# Nanobody substitutions at the interface with a Bacteroidales DUF1893 protein

Target, a DUF1893 domain-containing protein from Bacteroidales: MEHLIKQLREGGYSCVIRQGGVIRTFTERGVNDLYRLLSEEPEFLRNAEVADKVIGKAAAAIMAIGGVKKVHTGVISESAYDLLVRSGIEISFDKKVAYIINRTQTDRCPLEKLCADASTPQECIPLIDAFIKKQKKLLHV

Starting nanobody: QVQLVESGGGLVQAGGSLRLSCAASGFTEFPVEMAWYRQAPGKEREWVAAINFVRNETKYADSVKGRFTISRDNAKNTVYLQMNSLKPEDTAVYYCYVRTQGKYWGQGTQVTVSA

Here is the predicted structure of the unmutated complex.
Amino acid sequence: MEHLIKQLREGGYSCVIRQGGVIRTFTERGVNDLYRLLSEEPEFLRNAEVADKVIGKAAAAIMAIGGVKKVHTGVISESAYDLLVRSGIEISFDKKVAYIINRTQTDRCPLEKLCADASTPQECIPLIDAFIKKQKKLLHV
Amino acid sequence: QVQLVESGGGLVQAGGSLRLSCAASGFTEFPVEMAWYRQAPGKEREWVAAINFVRNETKYADSVKGRFTISRDNAKNTVYLQMNSLKPEDTAVYYCYVRTQGKYWGQGTQVTVSA
């Protein structure tokens, strides 16, 4: 884990994942990389170790469904922490906050709000999918 | 113990219909994708249709588009393949495939389409 945290901090990545002997680095915002991995390369998440900068409930749900073993993050929301603990995932963090805020600091992060009432990680998946599809339409991609 | 049980195969005349089922049990992992493959005698196993549960998307091989429909039970553990306008070329053993963090195959069900 310490090696992944060092890569995260020094490399300017948003997320660093080790699965088996393979380390991959990621730079996209939000849950985009985790969502793509879950839908297209779920094998890479199984028993993986994840170093991430910021984890909200949506990211935690994907990690739980993907079978992630161990997580370190700079910032974690209370609901994300509770989800990871309930899922039996080893978790360490620098700071725990009530919720992840949006970039303008005026409200909760959109995904944090969307997933707030989900009782299980599985309930988050259709909400995350809808959010990502909506964002792609707004960016015409 | 993970189990995939296909059912619904049989003998049908060309132009007829069959509905295949795949019941999945014993999974502790989220099924990311369920698919149907088929293998005719003397040929390689080929992909037919898939449903991705993360993206909620379906895909079909060109040879079956418009004739076959993959669908899912609301309980998430059973997938169907509705096969309409069947042709002799559709004759094969049909296999259920489930992808989680692992890859799992059923034992197959025979579909025979007579001219």

The site is mostly helical. Target Tyr35, Leu38, Ser39 and Pro42 offer a packing surface beside the acidic Glu40 and Glu43. Target Arg46 and the stretch from Ala64 to Gly67 form a neighboring patch, and helical residues from Gln122 to Lys136 complete the site.

Residues are numbered sequentially along each chain, not by an antibody scheme. All structures and effects on binding are computed, and none has been tested experimentally. Each trial makes substitutions in the working design, the best nanobody so far, and is compared with it.

## Polar contacts around target Glu40, Glu43 and Arg46

Trial 1 makes Glu29Ser/Arg55Gln. Glu29, in CDR1, forms a salt bridge with target Arg46. Arg55, in CDR2, lies against target Tyr35 and Ser39, hydrogen-bonds to Ser39 and pairs with Glu40, while its backbone bonds to Lys133. Computed binding goes down sharply. The variant cannot be placed reliably on the target, plausibly because both salt bridges are removed together.

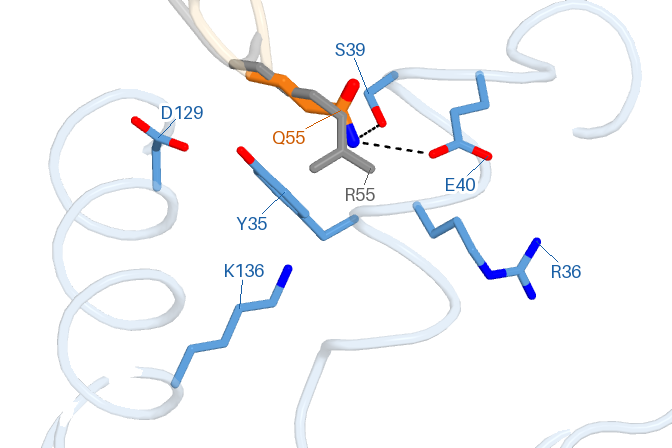
Arg55Gln near target Tyr35, Ser39 and Glu40, with the old side chain gray, the new one orange and target residues blue. The close-ups each come from a single predicted structure, whose polar contacts are dashed; the text goes by what most predictions agree on, which may be fewer bonds.

Trial 2, Arg55Tyr/Arg99His, replaces the same CDR2 arginine along with Arg99 in CDR3. The latter rests on target Pro42, bonds to the Glu40 backbone and forms a salt bridge with Glu43. The pair ranks far worse. No dependable binding geometry emerges, and neither new side chain is likely to supply the positive charge that suits the target's glutamates.

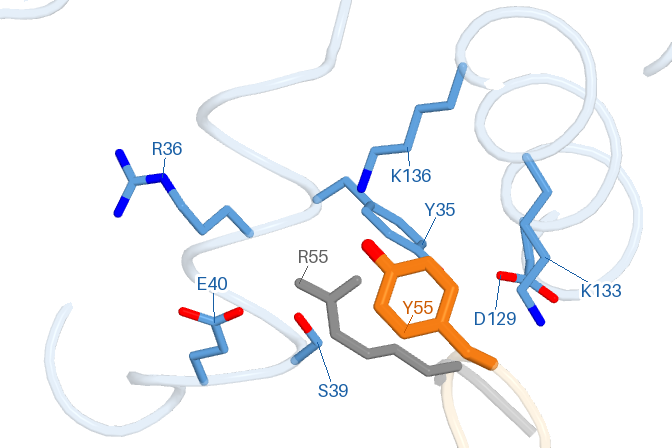
Arg55Tyr, overlaid on the earlier design's pose, near target Tyr35, Ser39 and Glu40.

In trial 3, Arg55Trp/Arg99Glu again changes the partners of target Glu40 and Glu43. It is predicted to be strongly deleterious. The placement is uncertain, but a glutamate facing target Glu43 should be repelled, and tryptophan offers bulk without an ion pair.

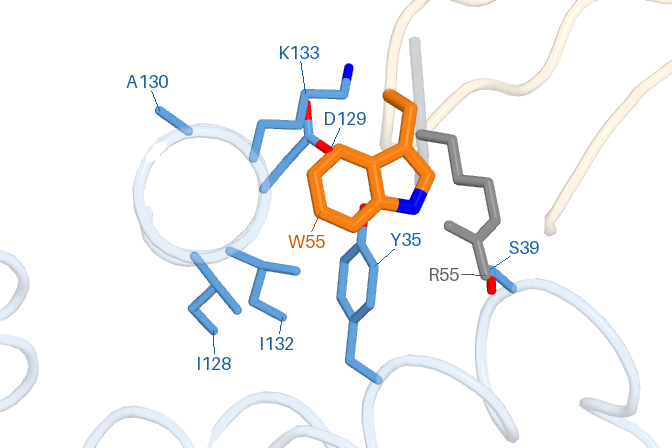
Arg55Trp, overlaid on the earlier design's pose, near target Tyr35, Ser39 and Lys133.

Trial 4 makes Arg99Ser/Gln101Asn, both in CDR3. Arg99 pairs with target Glu43, while Gln101 contacts target Pro42, Arg46 and Gly66 and hydrogen-bonds to the backbone of Ile65 and Gly66. The variant comes out far behind in the prediction. It has no well-defined position on the target, perhaps because the shorter side chains cannot reach these partners.

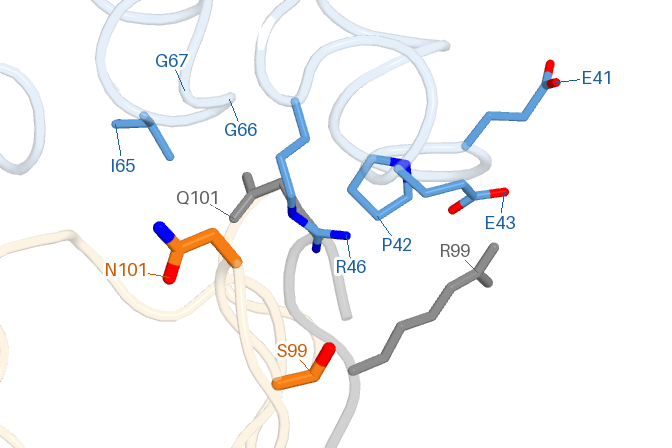
Arg99Ser/Gln101Asn with target Pro42, Glu43, Arg46 and Gly66.

Trial 5 is Glu29Gln/Asn56Lys. Glu29 pairs with target Arg46, and Asn56 in CDR2 only grazes target Asp129 and Lys133. The change is predicted to impair binding. Gln29 holds no steady contact, and Lys56 merely brushes target Pro126, Asp129 and Lys133, so the likely cost is a salt bridge lost without compensation. The starting nanobody remains the working design.

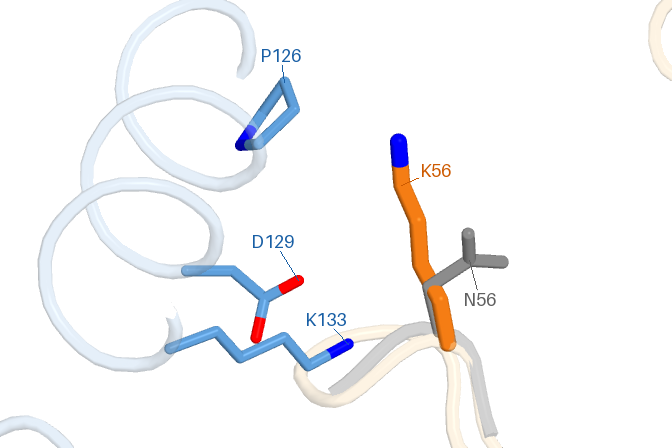
Asn56Lys beside target Pro126, Asp129 and Lys133.

## CDR3 and the target backbone near Gly66

Trial 6 makes Thr100Ser/Gln101Arg. Thr100 lightly touches target Pro42, and Gln101 bonds to the backbone of target Ile65 and Gly66. Computed binding goes up, and the variant becomes the working design. Arg101 lies along target Arg46, Gly66 and Gly67 and hydrogen-bonds to the backbone of Ala64 and Ile65. Ser100 stays marginal, and the salt bridge from binder Glu29 to target Arg46 disappears. Arginine's reach toward backbone carbonyls may explain the gain, although neither substitution is tested alone.

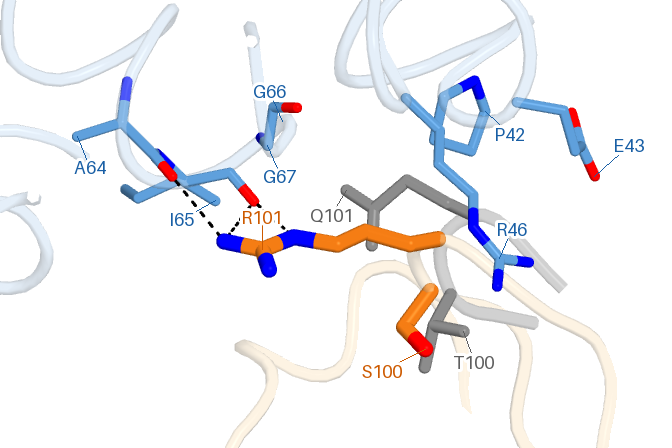
Thr100Ser/Gln101Arg with target Pro42, Arg46 and Ala64 through Gly67.

Trial 7, Arg55Lys/Arg101Tyr, alters the arginine at target Tyr35, Ser39 and Glu40 and the one bonded to Ala64 and Ile65. It ranks worse. Lys55 keeps the salt bridge to target Glu40 but loses the Tyr35 contact and the Ser39 hydrogen bond. Tyr101 covers target Arg46, Gly66 and Gly67 without making the backbone bonds. This suggests that the arginines' hydrogen bonds matter beyond charge and bulk.

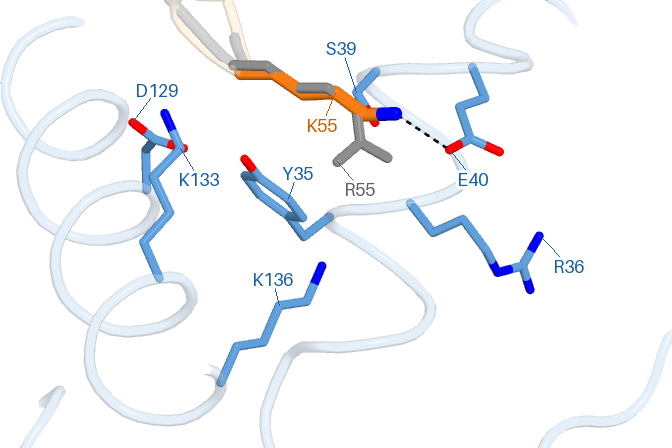
Arg55Lys among target Tyr35, Ser39, Glu40 and Lys133.

## CDR1 and the rim around target Arg46

Trial 8 makes Pro31Ile/Gly102Arg. Pro31 in CDR1 has no stable target contact, and Gly102 in CDR3 just reaches target Arg46. The pair is predicted to be beneficial, and both substitutions join the working design. Ile31 still lacks a steady contact, whereas Arg102 settles against target Arg46 despite their like charges. Arginines can stack, so added packing may outweigh repulsion, though removing the proline could also help by reshaping CDR1.

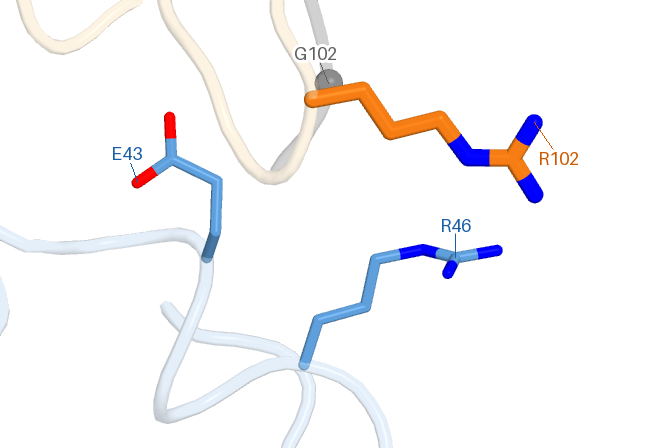
Gly102Arg beside target Glu43 and Arg46.

In trial 9, Phe30Leu/Ser100His replaces a CDR1 ring seated against target Ile65, Gln122 and Ile125, and a serine that skims target Pro42 and Glu43. Computed binding falls steeply. No reliable complex is obtained. Leucine may fill the largely nonpolar patch less well, or histidine may crowd CDR3.

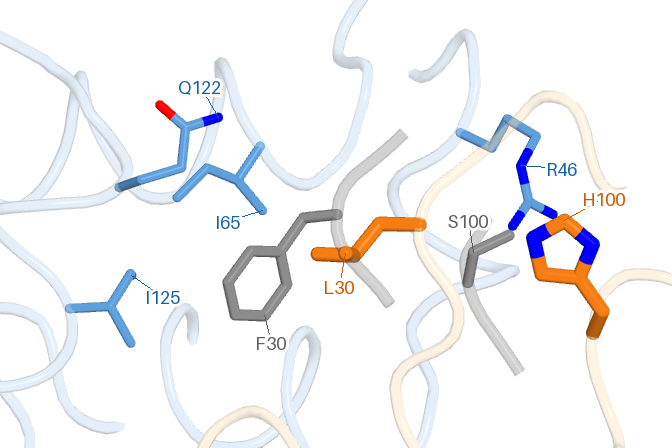
Phe30Leu/Ser100His with target Arg46, Ile65, Gln122 and Ile125.

## CDR2 at target Tyr35 and Ser39

Trial 10 is Phe53Pro/Arg55Lys. Phe53 makes no lasting target contact, while Arg55 engages target Tyr35, Ser39 and Glu40. This variant ranks far worse. Its position on the target is unresolved. Since Lys55 still allows a defined complex in trial 7, distortion of CDR2 by proline is a reasonable suspicion, although the two variants also differ elsewhere.

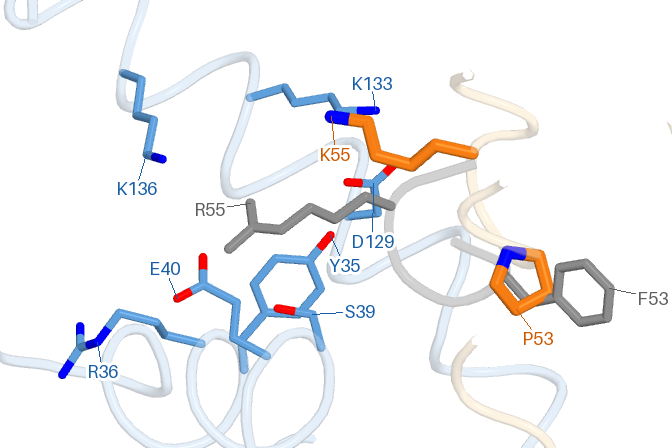
Phe53Pro/Arg55Lys, overlaid on the earlier design's pose, near target Tyr35, Ser39 and Glu40.

## CDR3 along target Glu43 and Arg46

Trial 11 makes Ser100Asp/Arg102Tyr. Ser100 sits at the fringe of target Pro42 and Glu43, and Arg102 leans on target Arg46. The prediction puts the variant far behind. Tyr102 still meets target Arg46 and Asp100 grazes Pro42, but binder Arg101 loses its bond to target Ala64, and binder Lys103 loses its packing against target Glu43. An aspartate close to that glutamate may push the loop out of place, and the tyrosine may contribute.

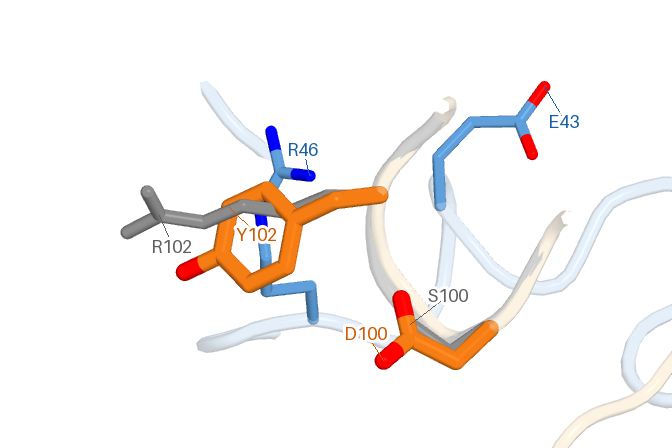
Ser100Asp/Arg102Tyr beside target Glu43 and Arg46.

Trial 12, Ser100Gly/Arg101Ser, changes the same peripheral serine and the arginine bonded to target Ala64 and Ile65. It is predicted to impair binding greatly. Ser101 keeps only the contact with target Arg46, Gly100 remains peripheral, and binder Lys103 again leaves target Glu43. Serine is probably too short to reach the target backbone, and glycine may loosen the loop.

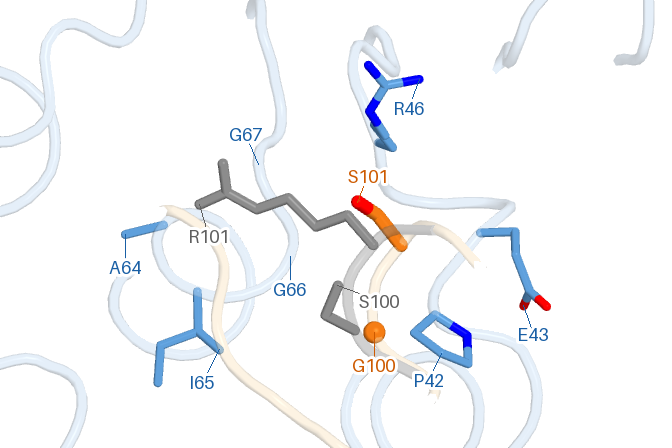
Ser100Gly/Arg101Ser with target Glu43, Arg46 and Ala64 through Gly67.

## Loop contacts around target Pro42

Trial 13 makes Val32Asp/Arg101Gly. Val32 in CDR1 nestles against target Leu38, Ser39 and Pro42, and Arg101 spans the target backbone from Ala64 to Gly67. The predicted effect is strongly deleterious. The model finds no convincing placement. Burying a charge on a mostly nonpolar surface and removing the arginine side chain could each be costly.

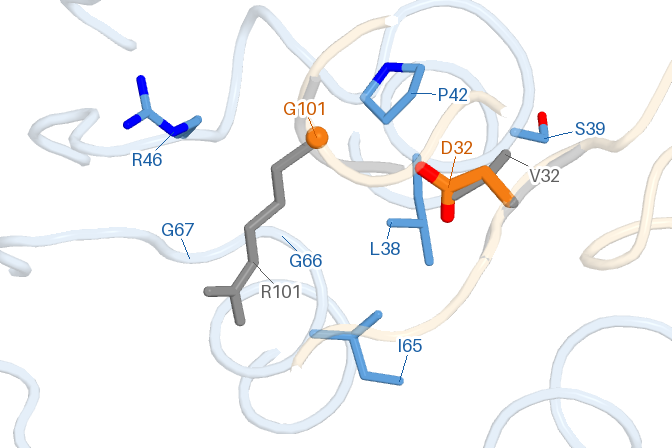
Val32Asp/Arg101Gly, overlaid on the earlier design's pose, with target Leu38, Pro42, Ile65 and Gly66.

In trial 14, Phe53Ala/Arg102Tyr replaces a ring with no steady target contact and the arginine lying against target Arg46. Computed binding drops substantially. Ala53 also lacks a steady contact, Tyr102 keeps the packing with target Arg46, and binder Lys103 loses target Glu43. These contacts hardly explain so large a drop. Both Tyr102 variants fare poorly, but neither isolates that substitution.

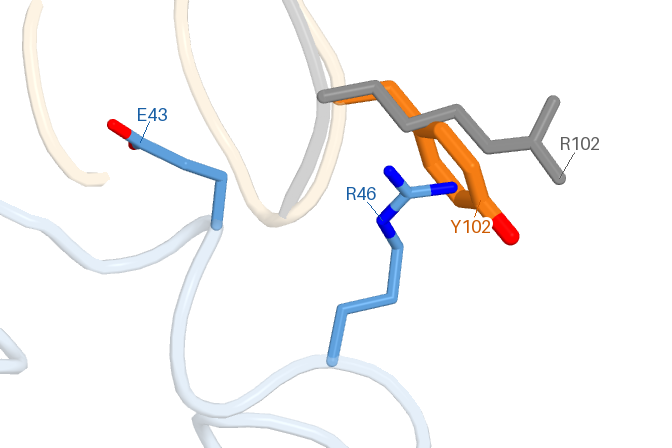
Arg102Tyr beside target Glu43 and Arg46.

Trial 15 is Val32Ile/Arg55Ser. Val32 touches target Leu38, Ser39 and Pro42, and Arg55 engages target Tyr35, Ser39, Glu40 and Lys133. The pair ranks far worse. Ile32 contacts only target Pro42, and Ser55 keeps only its backbone bond to target Lys133. Binder Arg99 loses its bond to the target Glu40 backbone, and binder Arg101 no longer lies against target Arg46 or Gly66. Losses across all three loops suggest that the whole nanobody shifts.

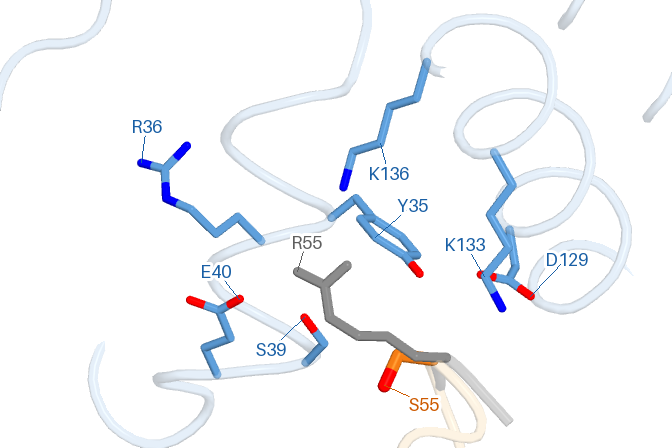
Arg55Ser near target Tyr35, Ser39, Glu40 and Lys133.

## The whole interface

The best design carries Pro31Ile/Thr100Ser/Gln101Arg/Gly102Arg: QVQLVESGGGLVQAGGSLRLSCAASGFTEFIVEMAWYRQAPGKEREWVAAINFVRNETKYADSVKGRFTISRDNAKNTVYLQMNSLKPEDTAVYYCYVRSRRKYWGQGTQVTVSA

It ranks far better than the starting nanobody, and its interface is predicted with moderate confidence.

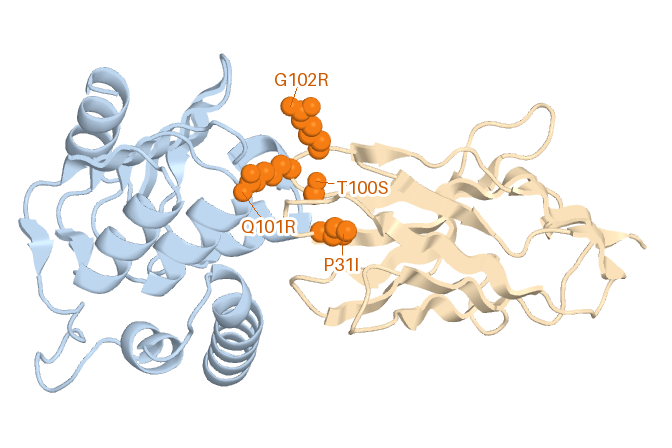
The final complex, with the target pale blue, the nanobody pale orange and side chains that differ from the start as orange spheres.

The predictions favor arginine at three anchoring positions of the binder. Arg55 combines a salt bridge to target Glu40 with contacts at Tyr35 and Ser39, Arg99 pairs with target Glu43, and Arg101 reaches the backbone of target Ala64 and Ile65. Hydrophobic binder residues supply packing: Phe30 against target Ile65 and Ile125, and Val32 and Val54 around target Leu38. Binder Asn52, Glu57 and Lys103, which are never varied, add contacts with target Ser39, Lys133 and Glu43, respectively. A small, neutral serine at binder position 100 and the Ile31/Arg102 pair complete the favored design.

Because every trial changes two residues, advice on single positions is an inference. The predictions disfavor replacing the binder's interface arginines, even with lysine at 55, and placing acidic side chains at 32, 99 or 100. They also argue for caution in shrinking binder Phe30 or changing Phe53, which may support its loop without steadily touching the target.